# Substitutions in a minibinder against a rhodanese domain-containing protein

The target was a rhodanese domain-containing protein.

Target sequence: MQTQPLEKGVEITSSLTVEALEDVKAKGFKTVICNCKAGESDEFPDEAAYRQKAEAIGLHWVHIPVAPGDYRPADVEAFAQAMQQLPRPILAFCRSGKRATHLWAYAKRHTEQCDLAVLFSAAKAAGFDLEEHREGLENQPNE

Starting binder sequence: QIPISQMNLTQRLLLFNLVSFLLDGGRPEDAAARFAGYSEADLEAILRIAEREARRRARRRRQ

The two are predicted to dock like this:
């Protein structure tokens, strides 16, 4: 299993199997965030088997289902809350890691006012270009 | 009209969602059904902006 860091204690990966959660635990991750939507592929009909496996081996499991191209404020808030409340290291995944990376960027920007250059650099190092989200990330309201 | 600099998180996410939808061939009249849960006011205002942005990006892709 190969992961890409976004920041200290938060990494992303592409598709995980239920069985791969044992490797995730063995690598020292404490929390897994899944952004796959039920039924999006034959490999992800729903999250039930993942949740059961994670619980059995002591991983915190968070399911924040997001359809590609349909990001909602509640998803950003849920991702931010997971990063704030659950133990690190955190591994987030979807089919390619793209949705997880986008939610991470919005969460960091919205709740921590993280510098855009830091977000763009981290995402690019993980294989993703945030340019299509630049306008949504640039002019967040000051609290 | 809402300037981009004054959009909240909801409106900024909707803008991205709508531009992506339109560039993938989505029709403006289908936006409300596709993105249920956003207010009608936000959908109406942001869709106009998204349509302009999608046209601009589509022209750049043809170059």
């Amino acid at each position: 299993m190969q992961t890409q860091p976004l920041e200290k204690g938060v990494e992303i990966t592409s598709s995980l199997t239920v069985e791969a959660l044992e490797d995730v635990k063995a690598k020292g991750f404490k929390t897994v965030i899944c952004n796959c939507k039920a039924g999006e592929s034959d490999e992800f009909p729903d999250e039930a088997a993942y949740r059961q496996k994670a619980e059995a081996i002591g991983l915190h499991w968070v399911h924040i289902p997001v359809a590609p191209g349909d990001y909602r404020p509640a998803d950003v808030e849920a991702f931010a809350q997971a990063m704030q409340q659950l133990p690190r290291p955190i591994l987030a995944f979807c089919r390619s890691g793209k949705r997880a990376t986008h939610l991470w960027a919005y969460a960091k920007r919205h709740t921590e006012q993280c510098d855009l250059a830091v977000l763009f650099s981290a995402a690019k190092a993980a294989g993703f270009d945030l340019e299509e989200h630049r306008e949504g990330l640039e002019n967040q309201p000051n609290e | 009209q809402i300037p981009i600099s004054q959009m909240n998180l909801t409106q900024r996410l909707l803008l991205f969602n709508l531009v992506s939808f339109l560039l993938d061939g989505g029709r403006p009249e289908d936006a409300a059904a596709r993105f249920a849960g956003y207010s009608e006011a936000d959908l109406e205002a942001i869709l106009r902006i998204a349509e302009r942005e999608a046209r601009r990006r589509a022209r750049r892709r043809r170059q």

All structures and outcomes described here were computed, not measured.

## Trial 1: I4E

Binder I4, in the N-terminal loop, only grazed target E135. Replacing it with glutamate left predicted affinity essentially unchanged, and the starting design remained the parent sequence. E4 made no steady contact with the target, which suggested that the isoleucine had contributed little.

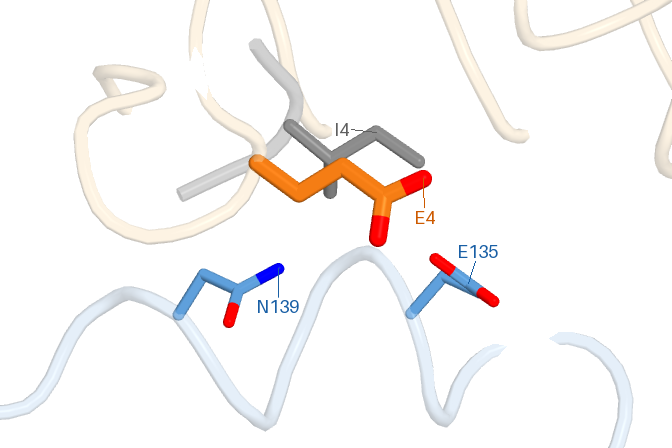
Binder substitution I4E, with the old side chain in gray, the new one in orange, and target E135 and N139 in blue. Dashes in these pictures mark polar contacts in a single prediction; a bond that most other predictions lack is treated as absent in the text.

## Trial 2: S5A and L15F

Binder S5, in the same loop, lightly touched target N139, while L15 in the binder's first helix brushed target E135. With alanine and phenylalanine in their respective places, predicted affinity held level, and neither was kept. A5 still only skimmed N139, F15 packed against E135, and binder N17 gained contact with target G69. The added contacts brought no evident net benefit.

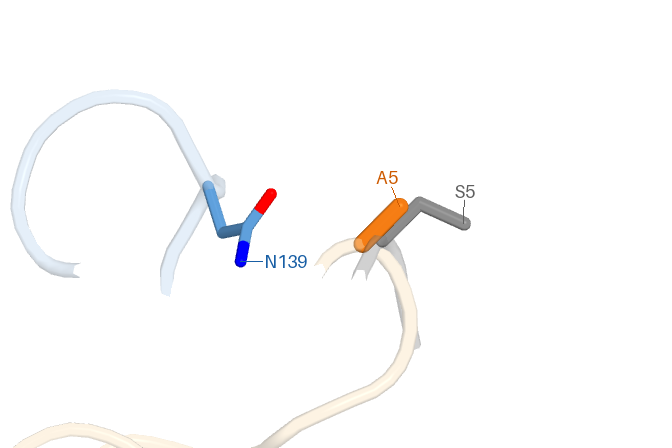
Binder substitution S5A, shown with target N139.

## Trial 3: L13I

L13, in the binder's first helix, nestled among target Y71, R72, P73, V76 and Y106. When it was exchanged for isoleucine, predicted affinity fell sharply, and the parent sequence stood. The variant could not be placed on the target with confidence. Since the two residues are equal in size and both hydrophobic, shape was the likely cause: isoleucine branches nearer the backbone and may fill this pocket poorly.

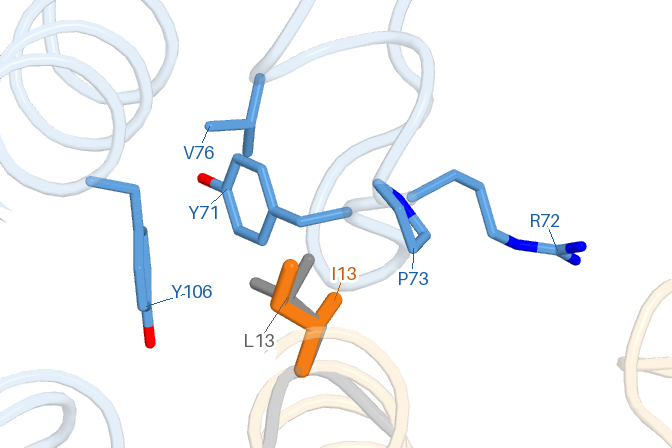
The L13I variant laid onto the parent's pose, with target Y71, R72, P73, V76 and Y106.

## Trial 4: S5N

Binder S5, in marginal contact with target N139, was changed to asparagine. Predicted affinity stayed about the same, so serine was retained. The longer amide could in principle form hydrogen bonds with N139, but its contact remained just as slight.

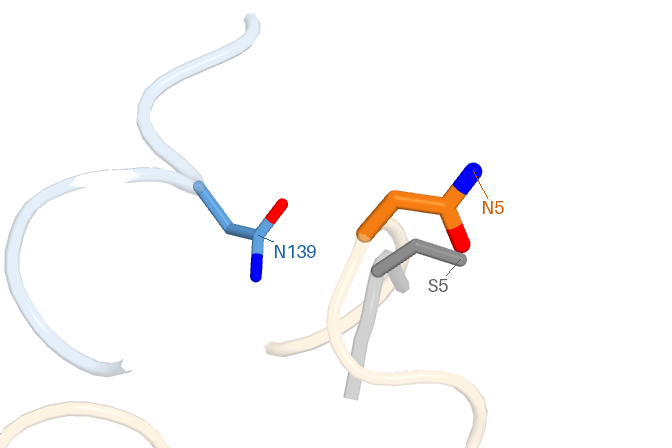
Binder substitution S5N, shown with target N139.

## Trial 5: I2L

Leucine replaced binder I2, a loop residue with no persistent target contact. There was no appreciable change in predicted affinity, and the parent sequence was kept. L2 did not engage the target either, which probably explained why exchanging isomers mattered so much less here than at binder position 13.

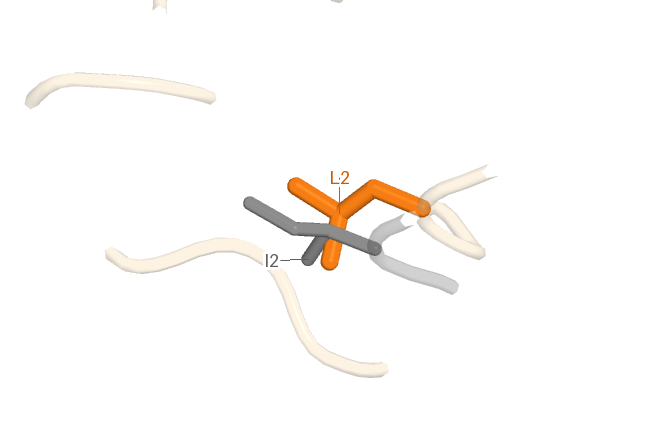
Binder substitution I2L, with no target residue near enough to be drawn.

## Trial 6: I4V and F35R

Two binder loop residues changed together: I4, which grazed target E135, became valine, and F35, which rested against target D70, became arginine. Predicted affinity decreased, and the pair was dropped. No reliable pose emerged, so there was no evidence that arginine paired with the aspartate. The earlier tolerance of I4E made loss of the aromatic ring the likelier cause, although the substitutions were not tested separately.

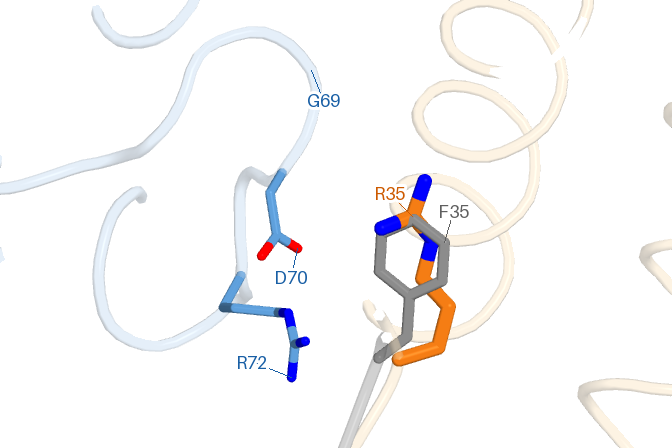
Binder substitution F35R, shown with target G69, D70 and R72.

## Trial 7: F16G

F16, in the binder's first helix, lay against target Y71, E132 and H133. Glycine removed its side chain altogether. Predicted affinity rose markedly, and the variant became the parent sequence.

The backbone of G16 formed a hydrogen bond to target H133. Nearby, binder L15 and V19 now packed against target E135, and binder S20 against target E132. In exchange, binder L9 and R12 lost their packing with target V76 and G136, respectively, and binder Y38 lost its hydrogen bond to the backbone of target Y71. The bulky ring had probably held the helix away from the surface, and a closer fit appeared to outweigh glycine's usual cost to helix stability.

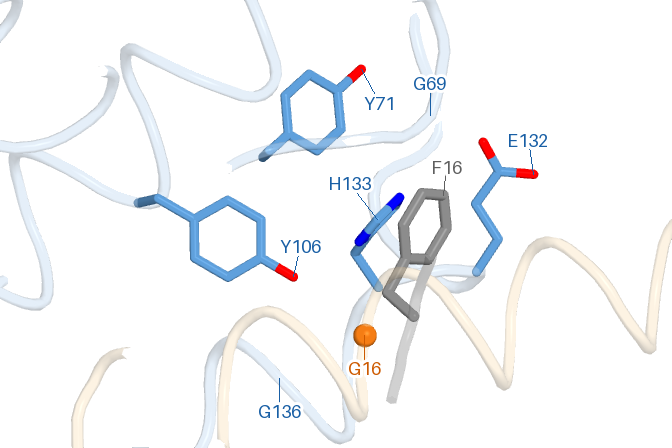
Binder substitution F16G, shown with target G69, Y71, Y106, E132, H133 and G136.

## Trial 8: L13A

Binder L13, still surrounded by target Y71, R72, P73, V76 and Y106, was shortened to alanine. A large decrease in predicted affinity followed, and leucine stayed. The variant had no dependable pose. Alanine suits a helix well, so the likely problem was that a methyl group left this largely nonpolar pocket unfilled.

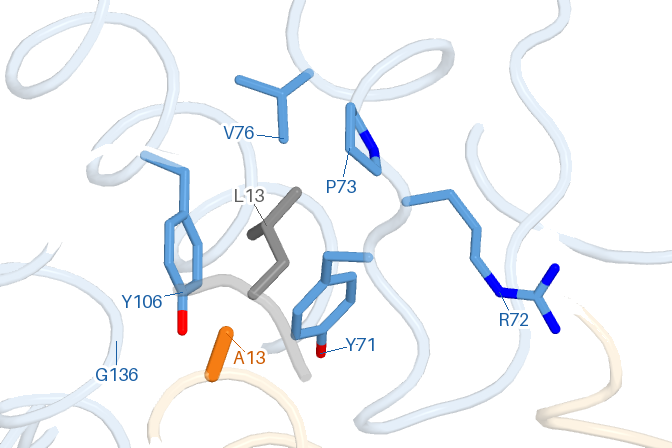
Binder substitution L13A, shown with target Y71, R72, P73, V76, Y106 and G136.

## Trial 9: S20M

Methionine replaced S20, which touched target E132 and H133 from the binder's first helix. Predicted affinity fell, and the substitution was not carried forward. M20 kept both contacts and also reached target G69 and H102, while binder N17 gained contact with G69. The contacts alone did not explain the decrease. A long side chain may have crowded a region where the helix sat close to the target.

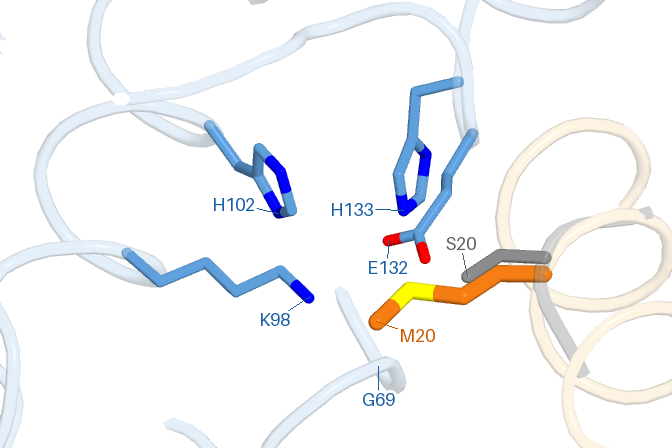
Binder substitution S20M, shown with target G69, K98, H102, E132 and H133.

## Trial 10: N17E and V19H

In the binder's first helix, N17 lay against target D70 and hydrogen-bonded to the backbone of target Y71, while V19 contacted target E135. They became glutamate and histidine, respectively. Predicted affinity fell steeply, and both substitutions were discarded. The complex could not be modelled confidently. Glutamate would put a negative charge beside D70 and lack the amide's hydrogen-bond donor, but the histidine could also have contributed.

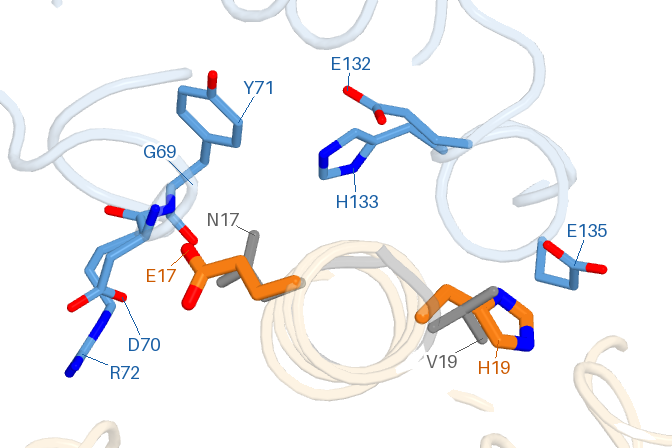
The N17E and V19H variant laid onto the parent's pose, with target G69, D70, Y71, R72, E132, H133 and E135.

## Trial 11: Y38F and R62A

Binder loop residue Y38, which packed against target R72 and hydrogen-bonded to it, became phenylalanine. R62, in the binder's third helix and without steady target contact, became alanine. Predicted affinity increased, and both substitutions joined F16G in the parent sequence.

F38 preserved the packing without the hydrogen bond, and A62 remained out of steady contact. The tyrosine hydroxyl thus seemed dispensable, but the contacts did not account for the gain. Removing a partly buried polar group may have helped, as may alanine's preference for helices, and neither substitution could be credited alone.

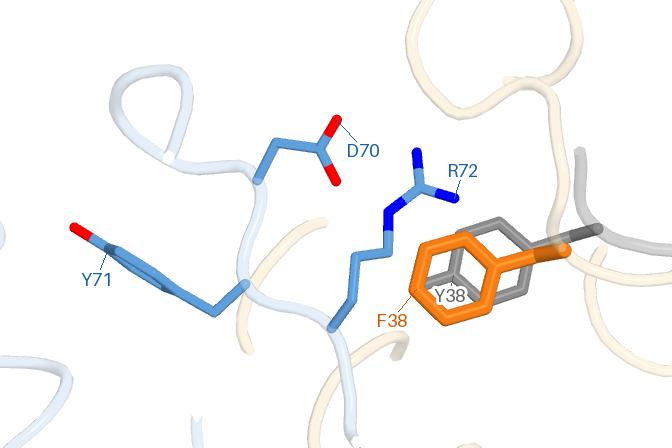
Binder substitution Y38F, shown with target D70, Y71 and R72.

## Trial 12: A36K

Lysine replaced A36, a binder loop residue whose backbone hydrogen-bonded to target R72. Predicted affinity was much as before, and the parent sequence kept its alanine. K36 made the same bond, presumably because a main-chain interaction placed few demands on the side chain.

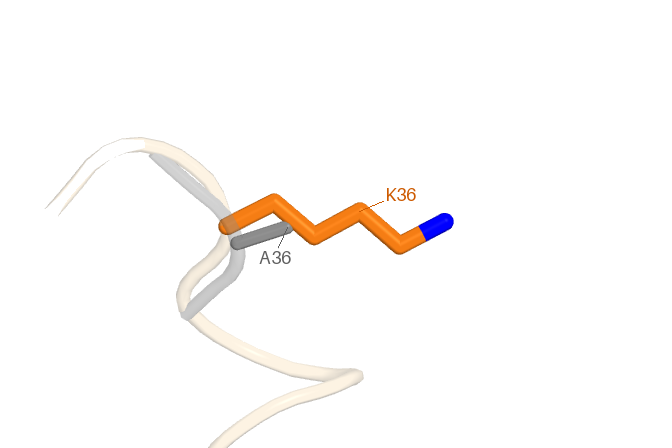
Binder substitution A36K, with no target residue close enough to be drawn.

## Trial 13: L13P

Binder L13, in its pocket of target Y71, R72, P73, V76 and Y106, was changed to proline. Predicted affinity decreased greatly, and the variant was set aside. No confident arrangement of the two chains was found. Like isoleucine and alanine, proline probably failed to reproduce leucine's fit, and its lack of a backbone NH may also have disrupted the helix.

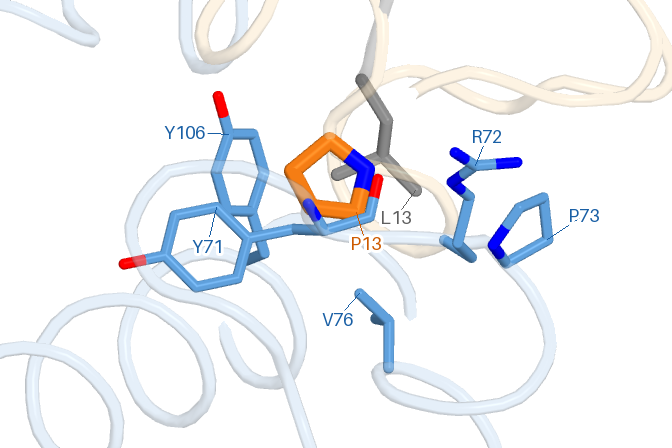
The L13P variant laid onto the parent's pose, with target Y71, R72, P73, V76 and Y106.

## Trial 14: N17L

Binder N17, which touched target D70 and bonded to the backbone of target Y71, was replaced by leucine. The result was a steep fall in predicted affinity, so asparagine was retained. The variant's position on the target was uncertain. Leucine resembles asparagine in outline, but its side chain cannot form hydrogen bonds. This pointed to a need for the amide, consistent with the earlier trial that included N17E.

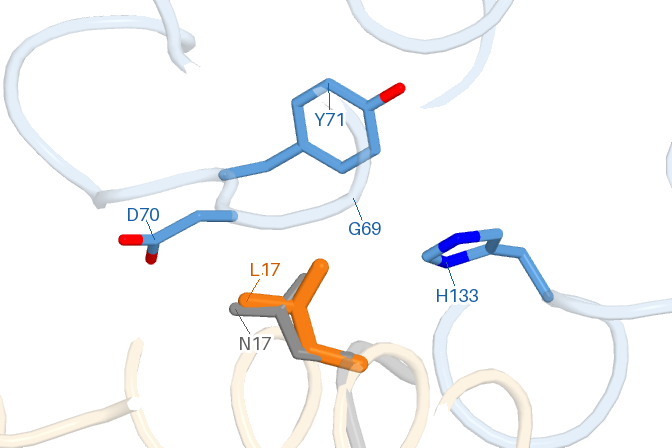
The N17L variant laid onto the parent's pose, with target G69, D70, Y71 and H133.

## Trial 15: R57V

R57, in the binder's third helix, formed salt bridges with target E131 and E135, and also packed against E131 and hydrogen-bonded to its backbone. With valine in its place, predicted affinity rose, and R57V entered the parent sequence.

V57 kept only the packing against E131. Elsewhere, the backbone of binder I4 bonded to target N139, binder L9 regained target V76, and binder R12 bonded to the backbone of target G136. Binder R12, V19 and S20 lost packing with target Q140, E135 and E132, respectively. Exposed salt bridges often yield little net energy because water competes for the charges, and the smaller residue may have let the binder settle more favorably.

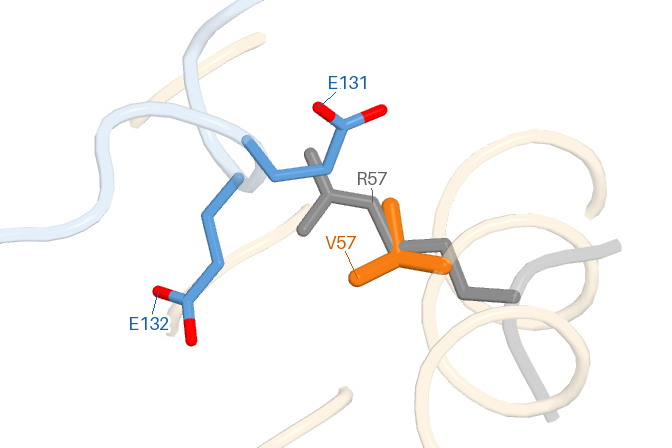
Binder substitution R57V, with the old binder laid onto the new pose and target E131 and E132 drawn.

## Trial 16: R34W

R34, in the binder's second helix, made a salt bridge with target D70 and a hydrogen bond to the backbone of target P68. On its replacement by tryptophan, predicted affinity fell far below that of the parent sequence, which was kept.

W34 found no steady partner. Binder F35 lost target D70, and the hydrogen bonds from binder A36 and R12 to target R72 and G136 disappeared, although binder N17 gained target G69. This arginine appeared to hold the adjoining binder loop against the target in a way that a bulky, neutral ring could not.

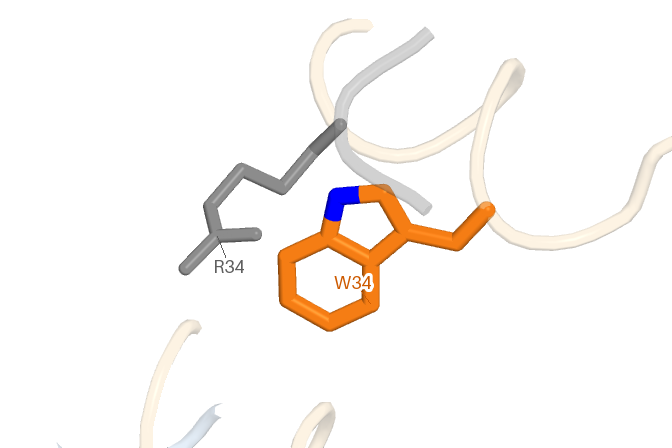
Binder substitution R34W, with the old binder laid onto the new pose and no target residue near enough to be drawn.

## Trial 17: L23V and F35I

Binder L23, which touched target E132 from the first helix, became valine, and binder F35, against target D70, became isoleucine. Predicted affinity decreased sharply, and neither substitution was adopted.

V23 still reached E132, but I35 had no steady contact. Binder R34 lost its bonds to target P68 and D70, and binder A36 its bond to target R72. New contacts of binder N17 with target G69 and binder V57 with target E132 did not compensate. The losses clustered around binder position 35, suggesting, as the F35R pair had, that phenylalanine supported this loop, though neither trial isolated it.

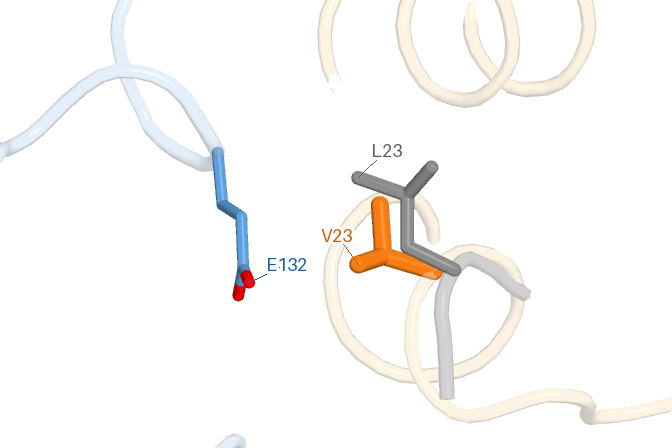
Binder substitution L23V, shown with target E132.

## The design with F16G, Y38F, R57V and R62A

The best design of the series came from trial 15 and carried these four substitutions. Its predicted affinity was far above that of the starting binder, and its interface was modelled with confidence.

Final binder sequence: QIPISQMNLTQRLLLGNLVSFLLDGGRPEDAAARFAGFSEADLEAILRIAEREARRVARRRAQ

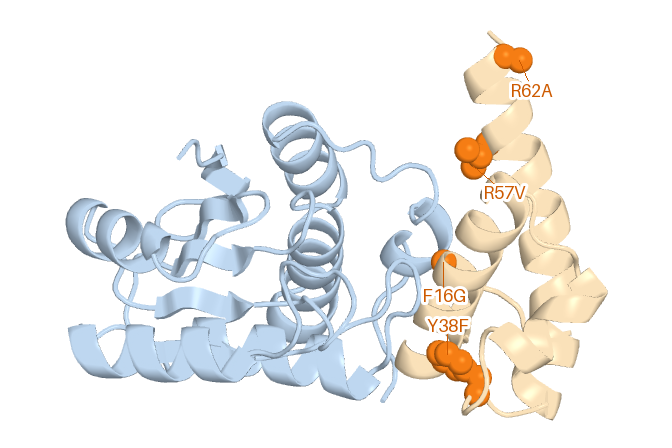
The whole final complex, with the target in pale blue, the binder in pale orange, and side chains that differ from the start as orange spheres.

## What the target wants from a binder

The predictions favored a close match to the target loop running from P68 to R72 and to the pocket beside it. On the binder, this meant leucine at position 13 to fill the pocket, asparagine at 17 to bond to the backbone of target Y71, and arginine at 34 to pair with target D70. Phenylalanine was preferred at binder positions 35 and 38, though only on the evidence of paired substitutions.

Opposite target E131 to E135, the predictions favored compact binder residues: glycine over phenylalanine at 16, serine over methionine at 20, and valine over arginine at 57, despite the acidic surface. Binder positions 2, 4, 5 and 36 tolerated the single substitutions tried, without gain.

The changes to avoid in the binder were reshaping or shortening L13, removing the amide of N17, exchanging R34 for a bulky neutral residue, adding bulk at 16 or 20, and probably giving up the ring of F35. Predicted affinity appeared to depend more on how well the binder was seated than on how many target residues any one side chain reached.